User: The target is the transcriptional regulator MntR from Spirochaetota: MTQSLEDYIEAIYILSRETGYTRVKGIAEKLHVSRPSVIQALKHLSENGFITQERYGYIHLTETGKQTATQVLKRHQTLTQFLITLGVSPEVAEKDACRIEHVVSQETMNTIEKFLHSQTKPKKRK

The starting nanobody is: QVQLQESGGGLVQAGGSLRLSCAASGNIYDTYVMGWYRQAPGKEREFVAAITINGYTNYADSVKGRFTISRDNAKNTVYLQMNSLKPEDTAVYYCASFPPAYWGQGTQVTVSS

Computed backbone of the complex, before any changes:
């Protein structure tokens, strides 16, 4: 299975929230991929200005990287909630949302968000 | 990182009730969806119930009408009220949140016949 660069930037964001950094080992464990695959993805992310790497392997998001990562996470969260509203179980919904989020237009995401914001709880039966 | 702590498991007679709780701490804005899965010995983990941050609920068919999930967003806690328990409900119950996926350690529920 191919991991997109967006999956990597999201993982880096989540892992680095508390300390401000992460390392190759943490990313590989979270994404269930080989360390060489992580190193290749980090090269692309660095070349595109999303991360920096310090001595001894500390990896930090740039401001552009943080902005991109938060947008990816929000799309993931919105799609997961949408799929659950349609009746999909949470673990399946999260995995499917992860696959879908990379190919969905912003128009579609905006429409889904509007739909979710118009949702009301089912009323209790009298 | 989100930490999930389950409580409320135990031993109960068939037909009885239990209420499970799951408190979330850490990066709580990652708890858009919270829910429960369960795993009996020798079986795959299966979905039980979920609740979205907006309060929409979803249940496995095997528990509809008997279990109720609820959420207190102010406390970042989700509850599973389990009524009319059957021996088939015996399992380790795991709290989970999505996305990203976080899992609790599990709490044992045992329903004796």
């Amino acid at each position: 299975m191919t991991q997109s660069l967006e999956d990597y930037i999201e993982a880096i964001y989540i892992l680095s929230r508390e300390t401000g950094y992460t390392r190759v080992k943490g990313i590989a464990e979270k994404l269930h991929v080989s360390r060489p695959s992580v190193i290749q993805a980090l090269k692309h992310l660095s070349e595109n200005g999303f991360i920096t790497q310090e001595r001894y392997g500390y990896i930090h998001l740039t401001e552009t990287g943080k902005q991109t990562a938060t947008q990816v996470l929000k799309r993931h969260q919105t799609l997961t909630q949408f799929l659950i509203t349609l009746g999909v179980s949470p673990e399946v919904a999260e995995k499917d949302a992860c696959r879908i989020e990379h190919v969905v237009s912003q128009e579609t995401m905006n429409t889904i968000e509007k739909f979710l914001h118009s949702q009301t709880k089912p009323k209790k039966r009298k | 990182q989100v930490q999930l702590q389950e409580s409320g498991g135990g031993l109960v007679q068939a037909g009885g009730s239990l209420r499970l709780s799951c408190a979330a701490s850490g990066n709580i804005y990652d708890t858009y969806v919270m829910g429960w899965y369960r795993q009996a010995p020798g079986k795959e983990r299966e979905f039980v119930a979920a609740i979205t941050i907006n309060g929409y609920t979803n249940y496995a068919d095997s528990v509809k009408g008997r279990f109720t999930i609820s959420r207190d967003n102010a406390k970042n806690t989700v509850y599973l009220q389990m009524n009319s328990l059957k021996p088939e409900d015996t399992a380790v119950y795991y709290c989970a949140s999505f996305p990203p996926a976080y899992w609790g350690q599990g709490t044992q529920v045992t329903v004796s016949s």

How does it sit?

Model: All structures and binding effects here are computed, not measured. Numbering runs sequentially along each chain, without an antibody scheme.

In CDR1, Asp30 forms a salt bridge with target Arg17. In CDR2, Thr52 rests on target Gln81 and Ile84, and Asn58 hydrogen-bonds to the backbone of target Gly87 and Val88. In CDR3, Phe98 lies against target Pro90, Glu91 and Glu94, and Pro99 against target His76, Gln77, Thr80 and Glu94. Each step is compared with the reference, the best design so far.

User: How does the variant with N58Y and P99I bind?

Model: More weakly than the reference, by prediction. Asn58's hydrogen bonds and Pro99's helix packing are both at stake, but no reliable pose emerges to separate the replacements.

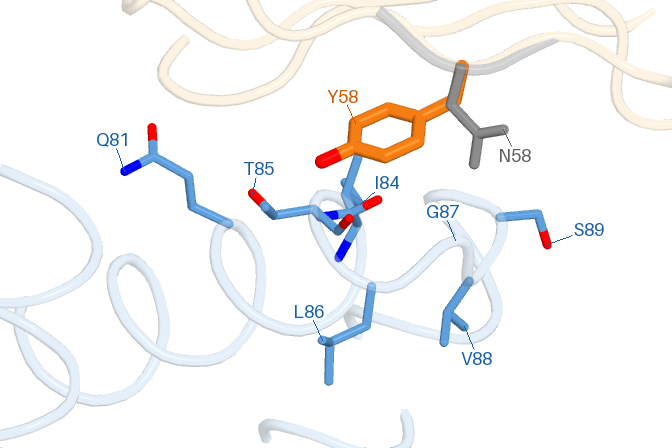
N58Y on the earlier pose near target Gly87 and Val88, with the old side chain gray, the new orange and target residues blue. Here and below, any dashes link polar atoms that lie close in one sampled model; some don't hold up in repeat predictions, and the text doesn't count them.

User: Do N54A and F98H make a better or worse binder?

Model: A worse one, computationally, with no dependable pose. Asn54 only grazes the target, so shrinking Phe98's surface against target Pro90 may matter more, though neither replacement is isolated.

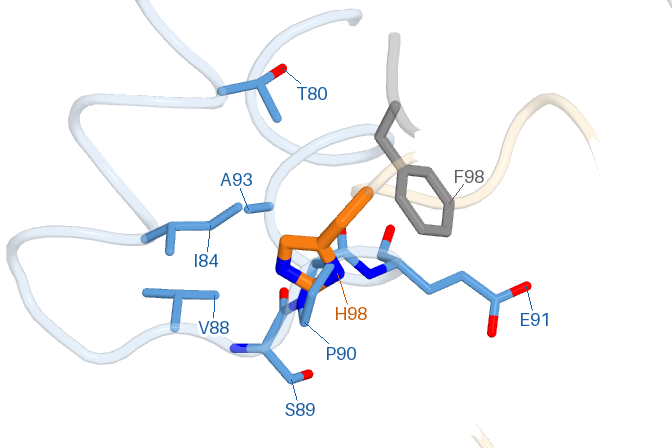
F98H on the earlier pose near target Pro90 and Glu91.

User: What should Y32S and F98R do to binding?

Model: Probably strengthen it. Arg98 trades aromatic packing for a salt bridge with target Glu94, plausibly a better match for this acidic patch. Ser32 only brushes target Gln77, where tyrosine packed. The pose shifts, and binder Asn54 gains a hydrogen bond to target Leu116's backbone. Both replacements carry forward, sharing the credit.

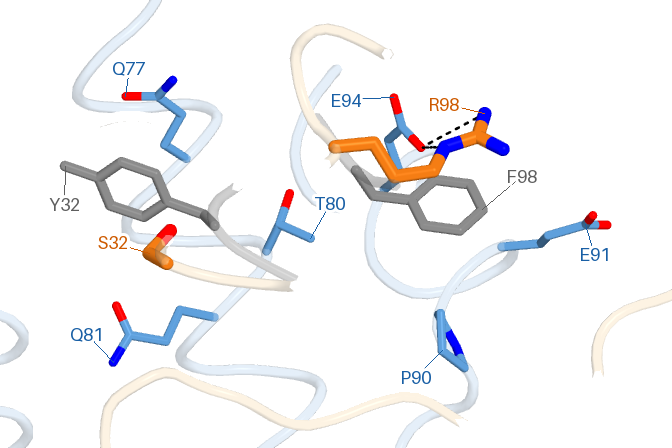
F98R and Y32S near target Glu94 and Gln77.

User: How does binding shift with D30G and N54Y?

Model: Sharply downward in the prediction, leaving the pose uncertain. Glycine cannot make Asp30's bonds to target Arg17 and Gln77, while tyrosine replaces the small amide that bonds to target Leu116.

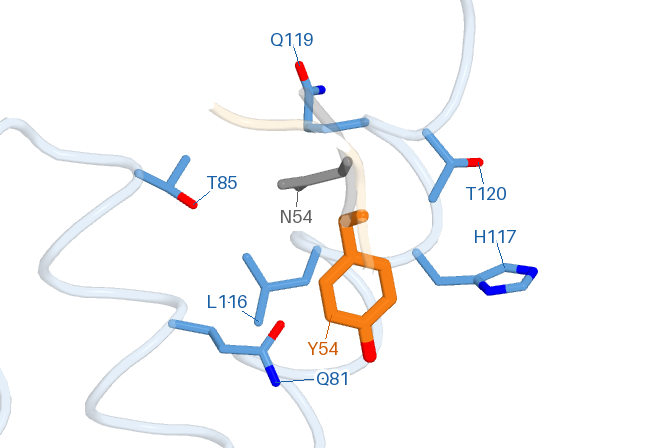
N54Y near target Leu116 and Thr120.

User: How does the N58F variant compare?

Model: It is predicted to bind far more weakly. Asn58 packs against target Pro90 in this reference. The larger ring may not fit this arrangement, but no trustworthy pose shows why.

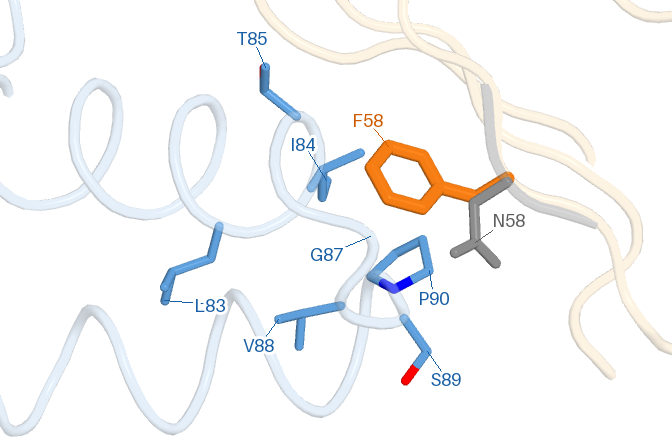
N58F on the earlier pose near target Val88 and Pro90.

User: Is the binder better or worse with S32D, V33I and N54D?

Model: Much worse, as modelled, without a settled pose. The replacements put negative charges beside target Gln77 and Leu116 and enlarge the valine touching target Gln81 and Ile84. Aspartate also lacks Asn54's hydrogen-bond donor. Any could contribute.

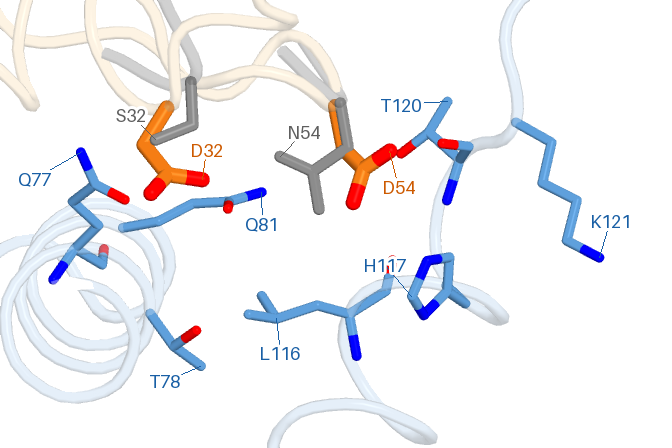
N54D and S32D on the earlier pose near target Leu116 and Gln77.

User: What would you expect from N54W?

Model: Probably much weaker binding. No reliable pose results, but this single replacement suggests that a bulky indole cannot substitute for the compact amide beside target Leu116 and Thr120.

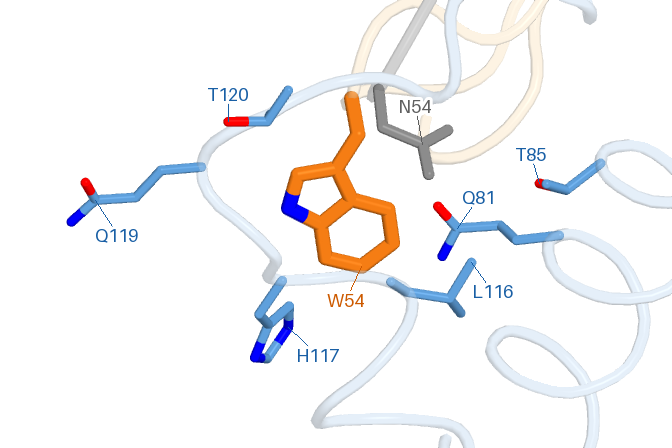
N54W near target Leu116 and Thr120.

User: Which way does I53R move binding?

Model: Steeply downward, by prediction, with the pose unresolved. Ile53 only skims target Gln81, so its contacts do not explain the drop.

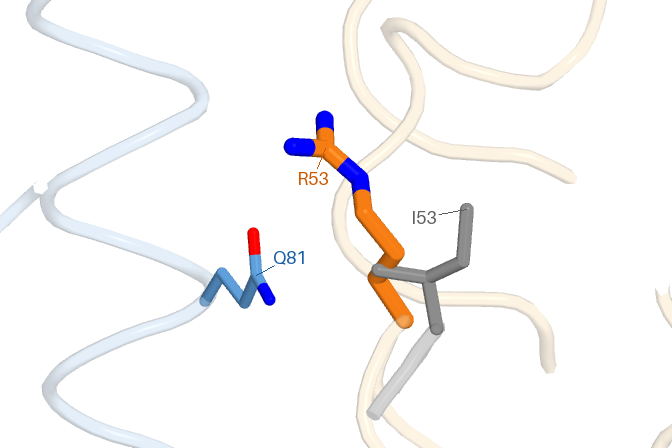
I53R on the earlier pose near target Gln81.

User: How does the T31S variant bind?

Model: More tightly than the reference, as computed, so Ser31 stays. Threonine has no steady contact, and serine just reaches target Gln77 and Gln81. Binder Ser32 and Ile53 gain backbone hydrogen bonds to that Gln81, while binder Asp30 loses its bonds and Asn54 releases target Leu116. Removing a methyl group may let the loops settle around the glutamine.

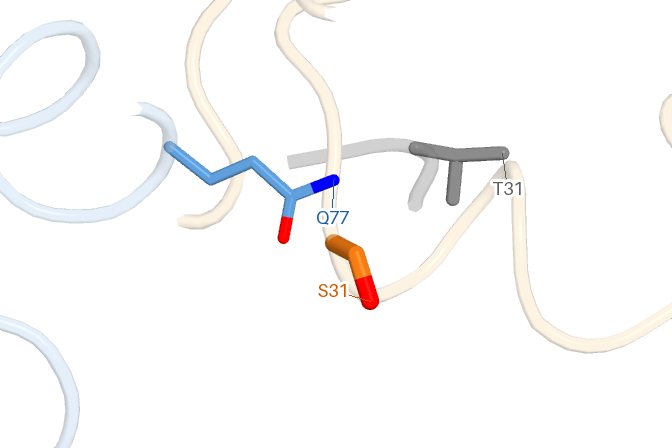
T31S near target Gln77, with the old binder laid onto the new pose.

User: Do N58F, A101P and Y102F give a better or worse binder?

Model: A better one, in the prediction, and all are kept. The pose shifts. Phe58 covers target Val88 and Ser89 as well as Pro90. Pro101 meets target Asp7 and Leu31, where alanine had no steady contact. Phe102 gives up tyrosine's hydrogen bond to target Arg17 for a largely nonpolar patch of Ala11, Ile14, Leu15, Lys30 and Leu31. Since N58F alone fared badly earlier, its effect apparently depends on context.

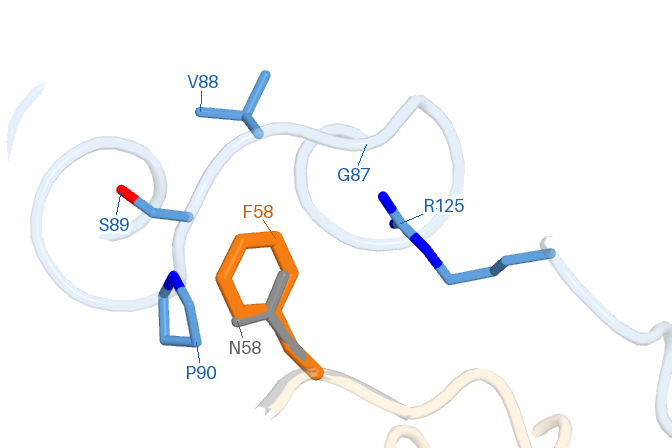
N58F near target Val88, Ser89 and Pro90, with the old binder laid onto the new pose.

User: What should T52S, I53P and N54V do?

Model: Probably weaken binding. Ser52 still touches target Ile84, but Pro53, lacking a backbone NH, loses the hydrogen bond to target Gln81. Nonpolar Val54 drops asparagine's bonds to the backbone of target Leu116 and Gln119.

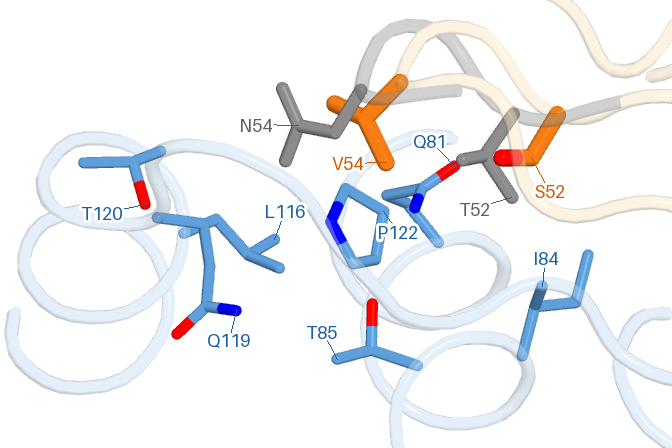
N54V and T52S near target Gln119 and Ile84.

User: How does binding shift with N54G and R98S?

Model: Far downward, as modelled, with no convincing pose. Glycine removes the amide that bonds to the target backbone, and serine cannot form Arg98's salt bridge with target Glu94.

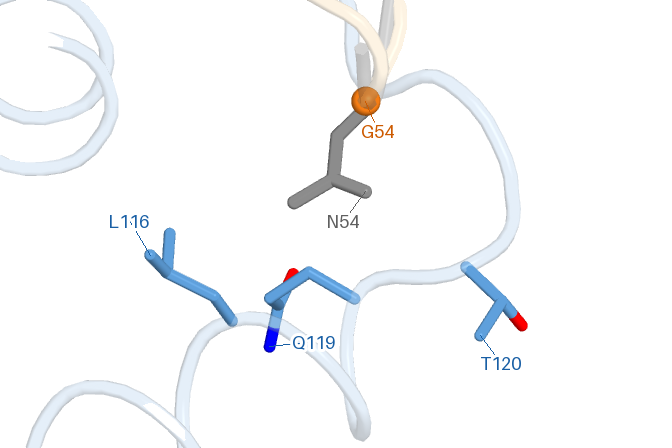
N54G on the earlier pose near target Leu116 and Gln119.

User: How does the variant with T57I, F58I and F102M compare?

Model: Its predicted binding is far weaker. The pose moves, Ile58 only grazes target Ile84 and Val88, and Met102 has no steady hold on the nonpolar patch. Position 57 loses just a faint touch on target Arg125, so the missing rings seem the likelier cause.

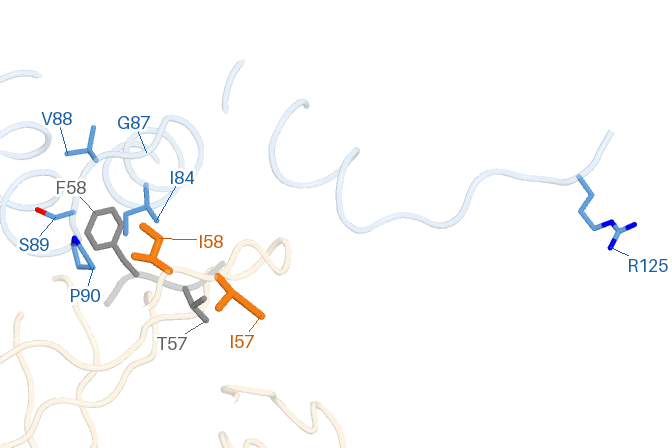
F58I and T57I near target Val88, Pro90 and Arg125.

User: Better or worse with S32T and I53N?

Model: Much worse, computationally. Both positions keep their contacts around target Gln81, so local chemistry explains little. The pose shifts, however, and binder Arg45 and Tyr94 lose target His32.

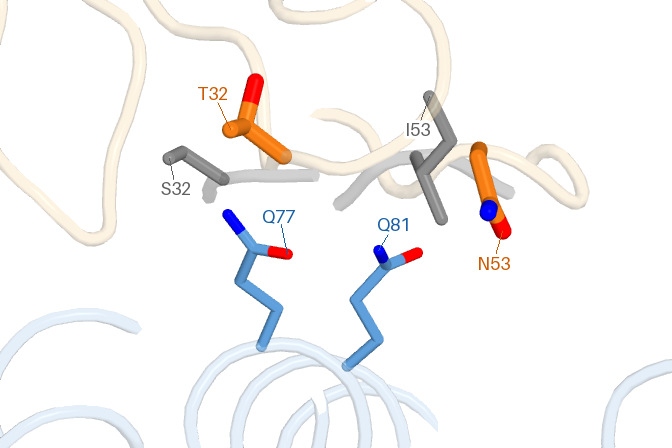
I53N and S32T near target Gln77 and Gln81.

User: What would I53A, F58Y and P99V do?

Model: Probably weaken binding greatly, and no firm pose appears. They trim the side chain on target Gln81, add a hydroxyl near target Pro90, and remove the rigid ring against target His76, Gln77 and Thr80. Their effects cannot be separated.

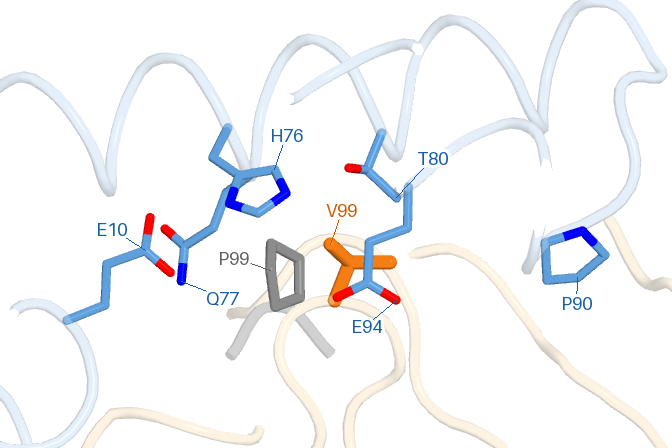
P99V on the earlier pose near target His76, Gln77 and Thr80.

User: Where do V33P and F58W take binding?

Model: Far downward, by prediction, without a credible pose. Proline may distort the loop where Val33 meets target Gln81 and Ile84, or tryptophan may be too large for Phe58's place.

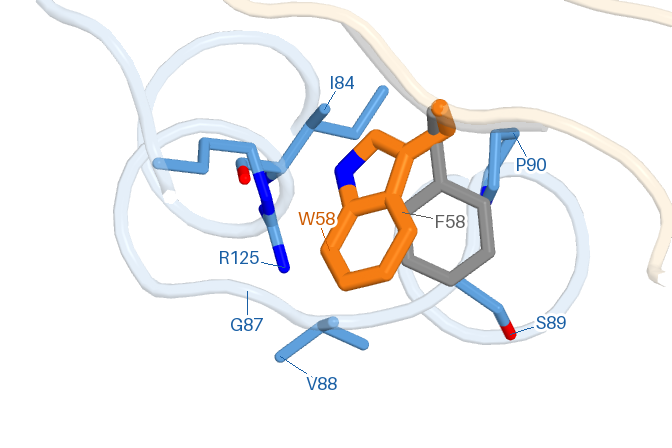
F58W on the earlier pose near target Val88 and Pro90.

User: How does the variant with Y29F and A50V bind?

Model: Far more tightly, as computed, and both carry forward. Val50 reaches target Ile84 as well as the Pro90 that alanine touches, plausibly filling a nonpolar gap. Binder Ser32 gains hydrogen bonds to target Gln77 and Gln81. Position 29 has no steady contact either way, though an indirect contribution remains possible.

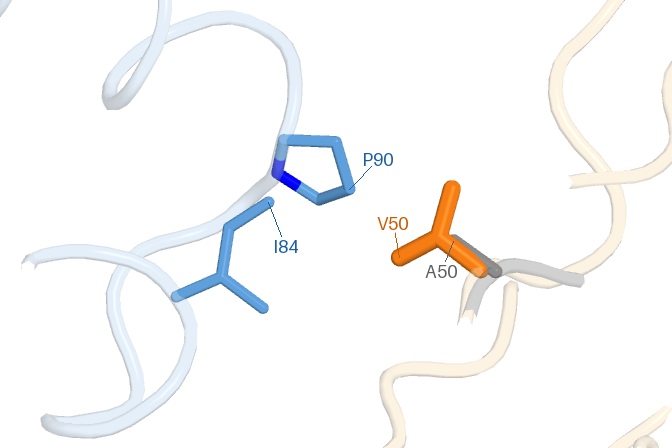
A50V near target Ile84 and Pro90.

User: Does P101G make a better or worse binder?

Model: A much worse one, in the prediction. Glycine loses proline's packing against target Asp7 and Leu31, and binder Val2 and Arg45 lose contacts too. The ring probably both supplies surface and stiffens CDR3.

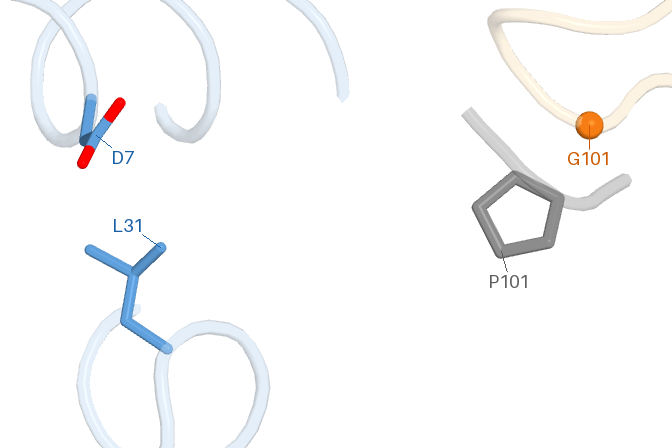
P101G near target Asp7 and Leu31.

User: Which design is best overall, and what does this target want?

Model: The best, predicted to bind far better than the start and with a confidently modelled interface, carries Y29F, T31S, Y32S, A50V, N58F, F98R, A101P and Y102F: QVQLQESGGGLVQAGGSLRLSCAASGNIFDSSVMGWYRQAPGKEREFVAVITINGYTFYADSVKGRFTISRDNAKNTVYLQMNSLKPEDTAVYYCASRPPPFWGQGTQVTVSS

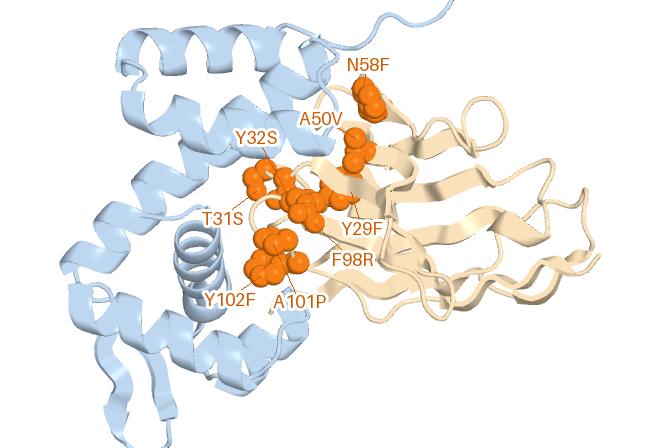
The whole final complex, with the target pale blue, the binder pale orange and changed side chains as orange spheres.

The predictions favor nonpolar packing on two patches. Binder Val33, Val50 and Phe58 cover the region of target Ile84 and Pro90, while binder Pro100, Pro101 and Phe102 cover that of target Ile14, Leu15 and Leu31. Between them, binder Pro99 rests on the helix bearing target Gln77.

For polar contacts, they favor small serines at binder positions 31 and 32 beside target Gln77 and Gln81, Ile53 with its backbone bond to that Gln81, Asn54's compact amide near target Gln119, and positively charged Arg98 opposite target Glu94.

They disfavor tryptophan at binder position 54, arginine at 53 and glycine at 101. Other replacements at 54, losing Pro99, and exchanging Phe58 or Phe102 also fare poorly, though only in combinations, so those cautions are less certain.